Side-chain swaps in a minibinder against a Serratia effector binding domain protein

The target, from a Serratia protein containing a bacterial transcription activator effector binding domain: MDYQQVRKAAFTVTGIRKVTPDGGVLWDIIKSDGSKARLEALSGKVCDIGLCFGFDAAVGNDYLAGVEGVSLEGFTCYAYPATTFLLFDVKGKISDGVLSKAWESVKKKGLPTGHTPSALPTLERYRVWSETADQCHVEIMIPLA

The starting binder, 63 residues with two helices: MTPEEALEMIIIAFVARVREIVRDFLRSGGDSESFRELLRDLRGAYSRFLRRLRRFYERVFNN

Folding the sequences together gives this model.
């Protein structure tokens, strides 16, 4: 799986944080209850960032679905420090499960030699997610120590 | 989270997605292209729901 190394300055993600069976469950919930639309309206940005703080089969996925930007009252805010990431571009058909297959590959193979993951949350940025077109482009960003 | 809470969230997410798909169809004015998109999207929502149920079963009952 192709990757690149990217340095990002410190930034903030603001949204809804909840333990769910998977991040997609949280996205479905916040689309339905109006939280995603409200985040977009208040921020003026597309709400397309997911942070995974930890996954455990017994506990679930501690996930924040949100928008990159300033803190907004009533939402959870996470201050992400300046960090170097390995960025994996995931593109393809949603129906082929390309995102879950990419994560399985990363979990089984680990990071490329010479890179050590940080304890910071991993990041998903949904550049394209079209169920109608059955197409996605998701950036998986894994923070390095 | 408990198995009951996990299953409840999976169900809530499915219902939420179905409602969104139907709402989008009604807002489109309901032409035949929009109806075909509705059916495609519902099929996708159901497939995702079944996949989540399978993972839930494997997590809770198979280990």
């Amino acid at each position: 799986m192709d990757y690149q190394q990217v340095r990002k300055a410190a930034f903030t993600v603001t949204g809804i944080r909840k333990v769910t069976p998977d991040g997609g469950v949280l996205w479905d919930i916040i689309k339905s209850d109006g939280s995603k639309a409200r985040l977009e309206a208040l921020s003026g940005k597309v709400c397309d960032i997911g942070l995974c703080f930890g996954f455990d089969a017994a506990v679930g996925n501690d996930y924040l679905a949100g928008v990159e930007g300033v803190s907004l009252e009533g939402f959870t805010c996470y201050a992400y420090p300046a960090t170097t990431f390995l960025l994996f571009d995931v593109k393809g058909k949603i129906s082929d499960g390309v995102l879950s297959k990419a994560w399985e590959s990363v979990k089984k193979k680990g990071l490329p030699t010479g890179h050590t993951p940080s304890a910071l949350p991993t990041l998903e940025r949904y550049r394209v997610w079209s169920e109608t077109a059955d197409q996605c482009h998701v950036e998986i960003m894994i923070p390095l120590a | 989270m408990t198995p009951e809470e996990a299953l409840e969230m999976i169900i809530i997410a499915f219902v939420a997605r179905v409602r969104e798909i139907v709402r989008d169809f009604l807002r489109s004015g309901g032409d035949s292209e929009s109806f075909r998109e509705l059916l495609r999207d519902l099929r996708g929502a159901y497939s995702r729901f079944l996949r989540r149920l399978r993972r839930f079963y494997e997590r809770v009952f198979n280990n």

The site combines nonpolar surface at target P21, V25 and I29 with the acidic target residues D22, D28 and E131. Binder M1, M9, I10, I12 and A13 cover the nonpolar part, while binder R17, R48 and R52 pair with the acids. Every structure and binding effect described here is computed rather than measured. Each candidate is made from, and compared with, the best design so far, called the reference.

1. Binder A13 rests against target V25 and D28, and binder R48 forms salt bridges with target D28 and E131. Does A13L/R48P send predicted binding up, down or leave it flat? Far down. The candidate cannot be placed reliably on the target. Proline removes a charge and probably disrupts helix 2, and leucine may crowd the interface.

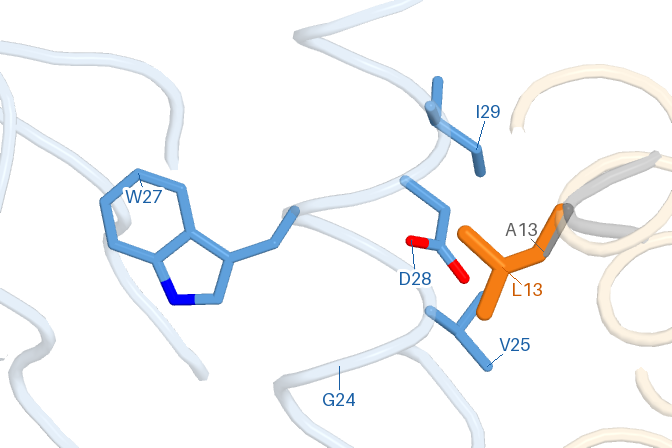
A13L laid onto the reference pose near target V25, W27 and D28, with the old side chain gray, the new one orange and target residues blue. Here and below, any dashes link polar atoms that lie close in one sampled model; the text follows the consensus of the predictions, so the two can differ.

2. Binder A16 grazes target D28 and S32, and binder R59 leans on target A57. If we introduce A16K/R59T, should we expect improvement? No, expect a decline. The bound arrangement becomes uncertain. Lysine may be too large for alanine's place, or threonine too short to reach the target loop.

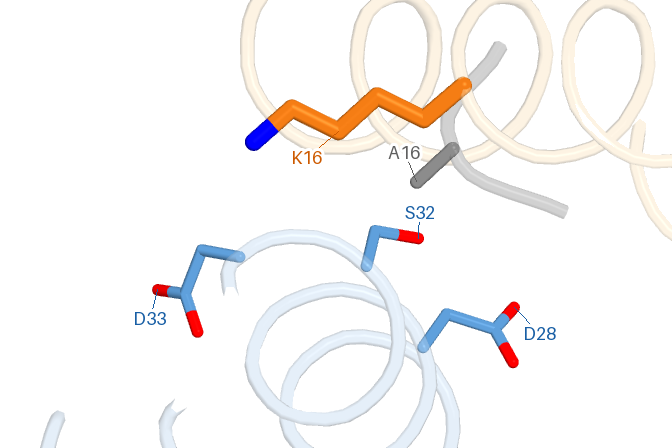
A16K beside target D28, S32 and D33.

3. Binder D41 skims target E131 and T132. Binder R52 pairs with target D22 and D28, hydrogen bonds to the G24 backbone and lies against V25. Suppose D41N/R52K is present: is the binder predicted to be poorer? Yes, poorer, with no dependable placement. Lysine keeps the charge, but may not span two acids as arginine's broad guanidinium group can.

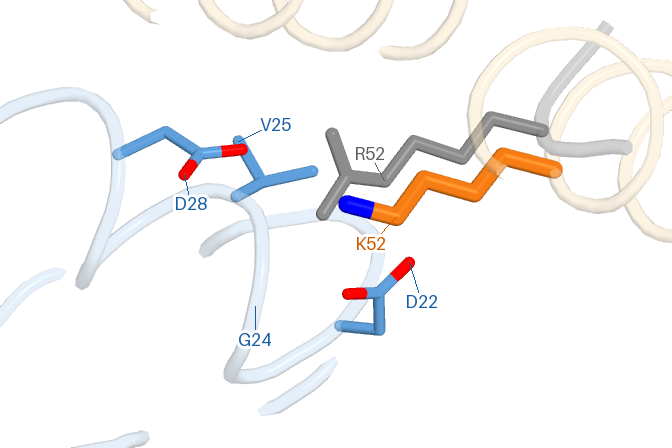
R52K among target D22, G24, V25 and D28.

4. Binder M9 lies against target K18, T20 and P21, while binder R40 just reaches target T132. Is M9Y/R40T predicted to bind more tightly or more loosely than the reference? Neither; it is about level, and is not kept. Tyrosine retains methionine's contacts and adds target V25 and I29, while threonine still brushes T132. There seems to be room for a ring, though more contact brings no evident gain.

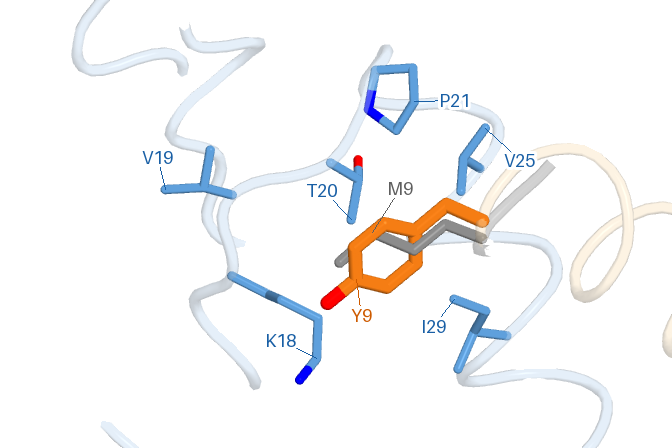
M9Y with target K18, T20, P21, V25 and I29.

5. Binder A16 sits at the edge of target D28 and S32, and binder R17 forms a salt bridge with target E131. Would A16L/R17Y be expected to lose grip? Yes, its predicted grip loosens. No trustworthy complex emerges. Tyrosine cannot replace the charge pair, and leucine's added bulk may also interfere.

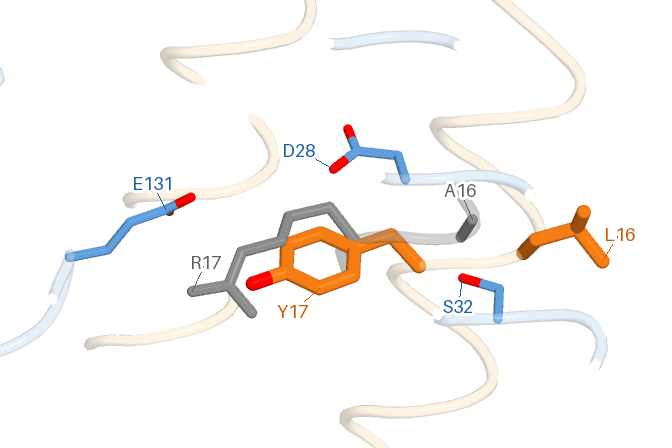
A16L/R17Y near target D28, S32 and E131.

6. Binder D41 lightly contacts target E131 and T132, and binder G44 has no lasting contact. Does D41L/G44N affect modelled binding? It seems to: binding improves greatly, and this candidate becomes the reference. L41 settles against target E131, while N44 has no steady partner. Binder M9 gains target V25 and binder R40 bonds to the target E131 backbone, although binder R48 loses target D28 and binder R52 loses its bond to target G24. Removing an acid beside an acid plausibly relieves repulsion, and replacing glycine may steady the helix, but neither swap is tested alone.

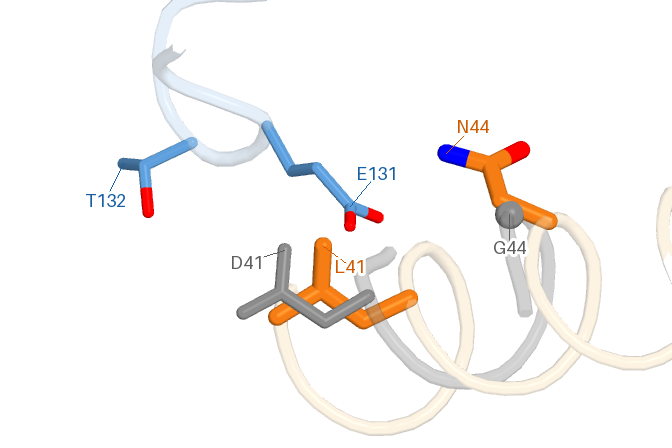
D41L/G44N with target E131 and T132.

7. Binder R52 holds target D22, D28 and V25, and binder R59 now contacts target F55 and bonds to the P21 backbone. With R52I/R59F, is predicted binding up, down or flat? Down. I52 touches target D22 and V25, and F59 lies against target A57 and V59. Binder R48 regains target D28 and binder A6 reaches target P21, but these gains apparently do not repay the lost salt bridges and hydrogen bond.

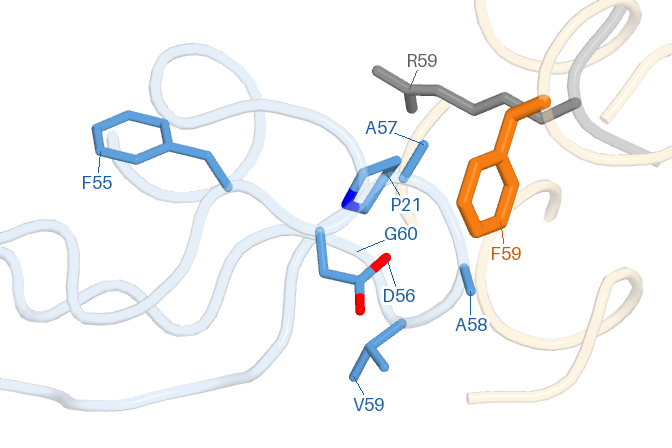
R59F near target P21, F55, A57 and V59.

8. Binder A16 only brushes target D28 and S32, whereas binder R52 bridges target D22 and D28 beside V25. Should we expect A16M/R52P to improve the binder? No, expect a steep decline. The candidate finds no convincing position. Proline cannot make the salt bridges and probably distorts helix 2, which obscures any effect of methionine.

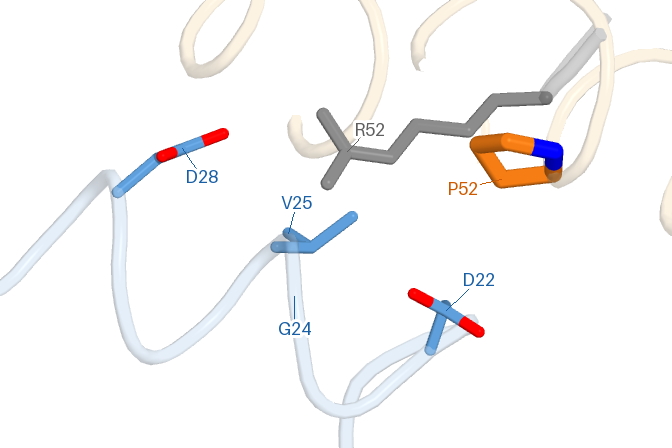
R52P with target D22, G24, V25 and D28.

9. Binder V22, in helix 1, and binder D31, in a loop, make no steady target contact. Suppose V22I/D31S is present: does the prediction show a poorer binder? No, one about as good as before, so the reference stands. Neither new residue engages the target, which probably explains the indifference.

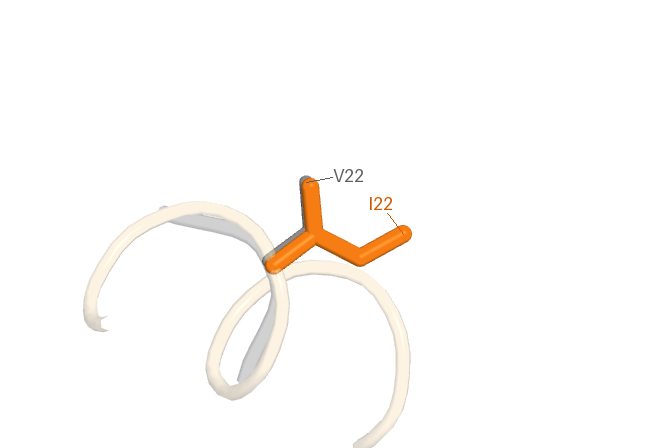
V22I, with no target residue close enough to draw.

10. Binder T2 grazes target V59, and binder I12 rests on target I29. Is T2N/I12V a tighter or a looser binder? Neither; predicted affinity roughly matches the reference, which stays. N2 has no steady contact, and V12 still meets target I29. A smaller nonpolar side chain appears sufficient there.

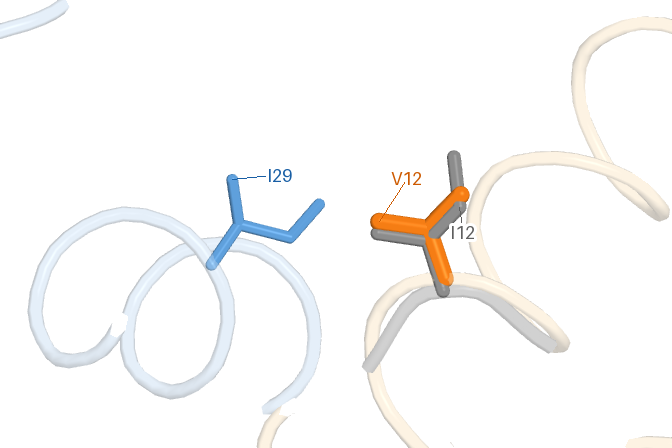
I12V beside target I29.

11. Binder R40 hydrogen bonds to the target backbone at E131 and T132, while binder I21, F61 and N63 have no stable target contacts. Would I21A/R40I/F61Y/N63Q lose grip? No, its predicted grip tightens, and all four swaps enter the reference. I40 only skims target E131 and T132, and the other three remain out of contact. Binder R17 adds a salt bridge to target D28 and binder L41 reaches target T132, while binder M9 loses target V25. The benefit may be indirect, through altered seating, and belongs to no identifiable swap.

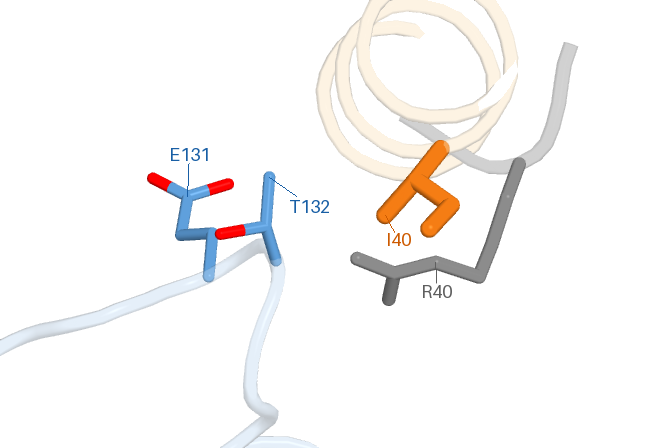
R40I near target E131 and T132.

12. Binder E20 just reaches target K31, and binder E37 lies against target T132. Does E20N/E37K affect binding? It seems to: predicted binding improves, and both swaps are carried forward. N20 brushes target K31 and S32, and K37 stays on target T132. The contacts change little, so the gain may come from a more positive binder facing an acidic site.

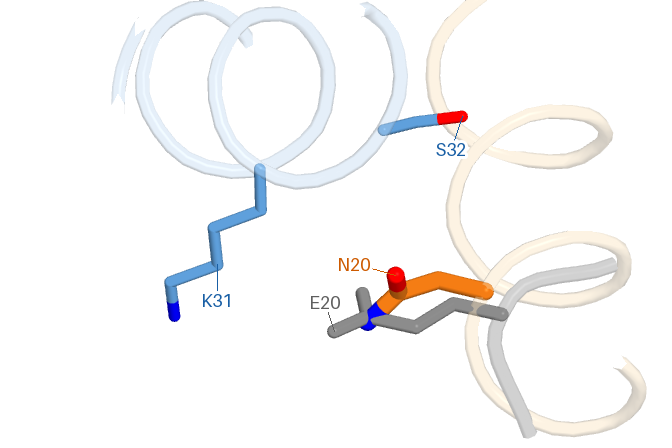
E20N beside target K31 and S32.

13. Binder R52 pairs with target D22 and D28 next to V25, and binder R59 leans on target F55. Up, down or flat: where does R52Y/R59M take predicted binding? Sharply down. Y52 hydrogen bonds to target D22 and keeps V25, M59 meets target A58, and binder R48 picks up target D28. A neutral hydroxyl is probably a poor substitute for a positive charge between acids.

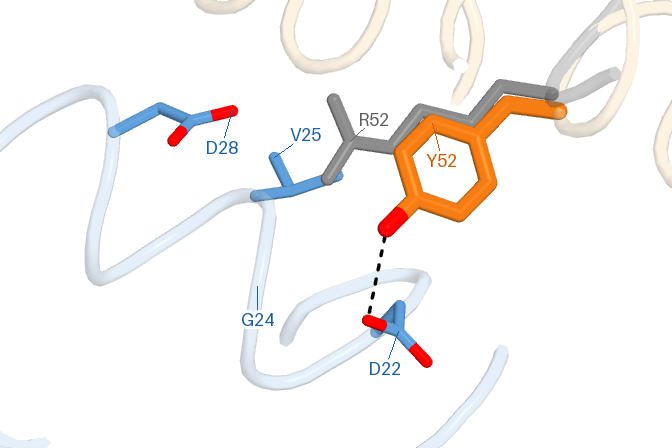
R52Y among target D22, G24, V25 and D28.

14. Binder M9 covers target T20 and P21, and binder L41 covers target E131 and T132. If we introduce M9V/L41V, should we expect improvement? No, expect a large decline. V9 keeps only target P21, and V41 scarcely reaches leucine's partners. Binder A13 loses target D28, binder R17 loses its salt bridge to that acid, and binder N44 loses the hydrogen bond it now makes to target E131, though binder R48 pairs with both acids. Valine is likely too short at one or both positions.

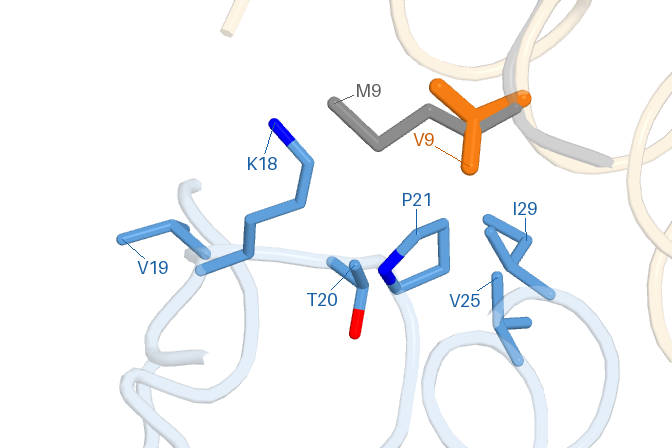
M9V with target T20, P21 and V25.

15. Binder R19 grazes target S32, and binder R52 engages target D22, D28 and V25. Suppose R19L/R52K is present: is a poorer binder predicted? Yes, a much poorer one. L19 still grazes target S32. K52 keeps target D22 and V25 but loses D28, which binder R48 takes up along with target G24. This suggests that arginine's shape matters as well as its charge, although losing the charge at binder position 19 may contribute.

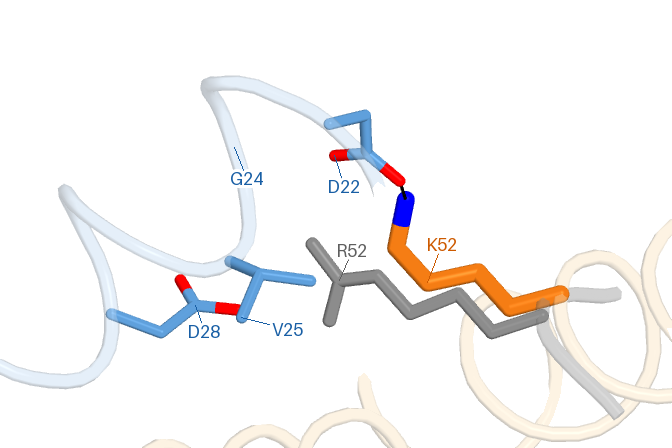
R52K beside target D22, G24, V25 and D28.

16. Binder M9 contacts target T20 and P21, and binder K37 contacts target T132. Is M9I/K37F modelled as tighter or looser than the reference? Looser. I9 retains only target P21, F37 stays against target T132, and binder A13 loses target D28. Isoleucine may lack methionine's reach, and phenylalanine gives up a potentially useful charge.

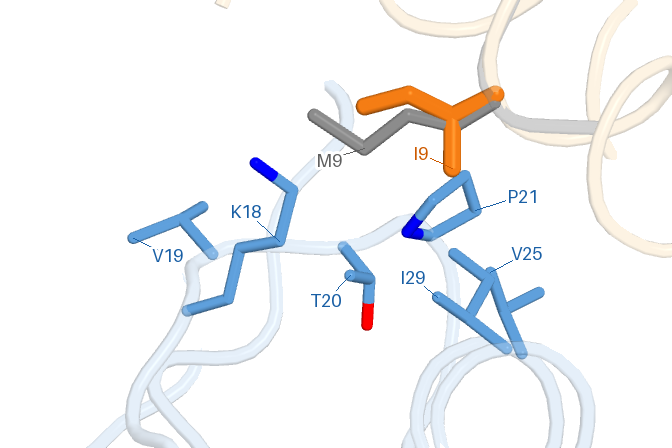
M9I near target T20, P21 and V25.

17. Binder I12 touches target I29, binder R17 pairs with target D28 and E131, binder K37 meets target T132, and binder L38 has no steady partner. Would I12E/R17K/K37R/L38M lose grip? Yes, its predicted grip loosens greatly. The swapped positions keep their contacts, binder M9 gains target V25, and binder N44 loses its bond to target E131. These changes hardly explain so large a fall. One suspect is the glutamate, placed against nonpolar target I29 at an already acidic site.

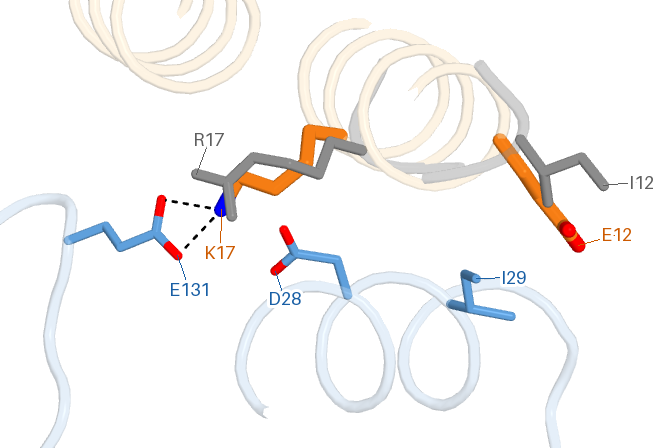
I12E/R17K with target D28, I29 and E131.

18. Binder M1 lies along target V19, T20 and P21, and binder I10 also meets that proline. Binder N44 bonds to target E131, and binder R48 skims target W129. Does M1Q/I10L/N44H/R48H affect binding? It seems to: predicted binding weakens greatly. Q1 trades methionine's packing for a hydrogen bond to the target V19 backbone. L10 keeps target P21, H44 bonds to and rests against target E131, and H48 just reaches the same acid. Lost nonpolar contact at position 1 and lost charge at 48 are both plausible causes.

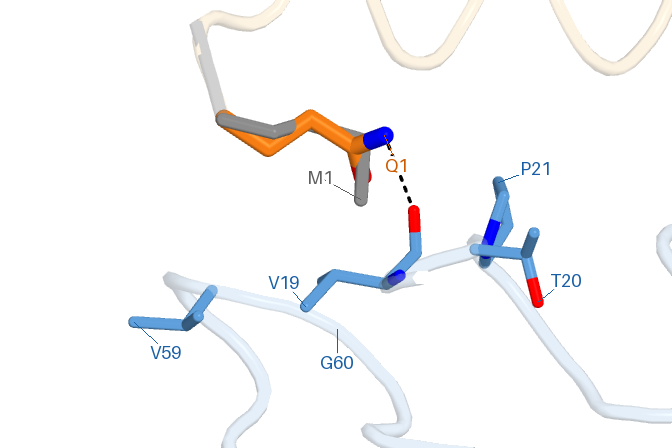
M1Q near target V19, T20, P21 and V59.

The best design is candidate 12, which carries E20N/I21A/E37K/R40I/D41L/G44N/F61Y/N63Q. It is predicted to bind far better than the start, with a confidently modelled interface.

Its sequence: MTPEEALEMIIIAFVARVRNAVRDFLRSGGDSESFRKLLILLRNAYSRFLRRLRRFYERVYNQ

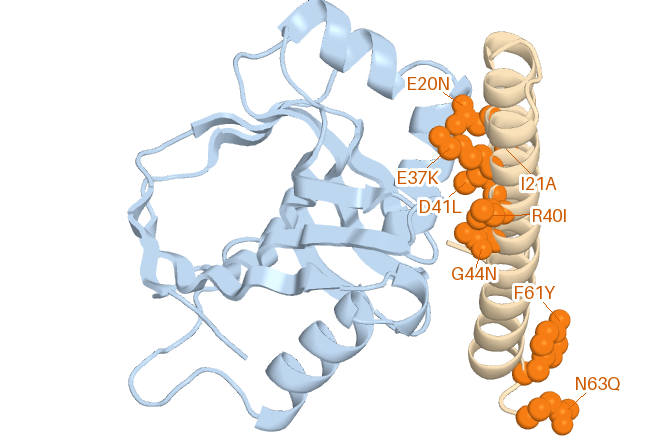
The whole final complex, with the target pale blue, the binder pale orange and side chains that differ from the start as orange spheres.

The predictions favor a binder that meets this target's acids with well-placed positive charge. Binder R52 spans target D22 and D28, binder R17 spans target D28 and E131, and binder R55 also pairs with target D22. Every candidate that replaces R52 or R17 fares worse, even with lysine, though each carries other swaps too. Near target E131 and T132, the favored combination replaces binder acids with leucine at 41 and lysine at 37, and has asparagine at 44 supplying a hydrogen bond.

Over target V19 to P21, V25 and I29, the predictions favor nonpolar side chains: methionine at binder positions 1 and 9, isoleucine at 10 and 12, and alanine at 13. Tyrosine at 9 and valine at 12 appear tolerated. They also favor keeping binder A16 small and binder R59 against target F55. With the caution that all of this comes from combined swaps, the changes to avoid are proline in helix 2, shorter branched residues at binder positions 9 and 41, and acids facing target I29 or E131.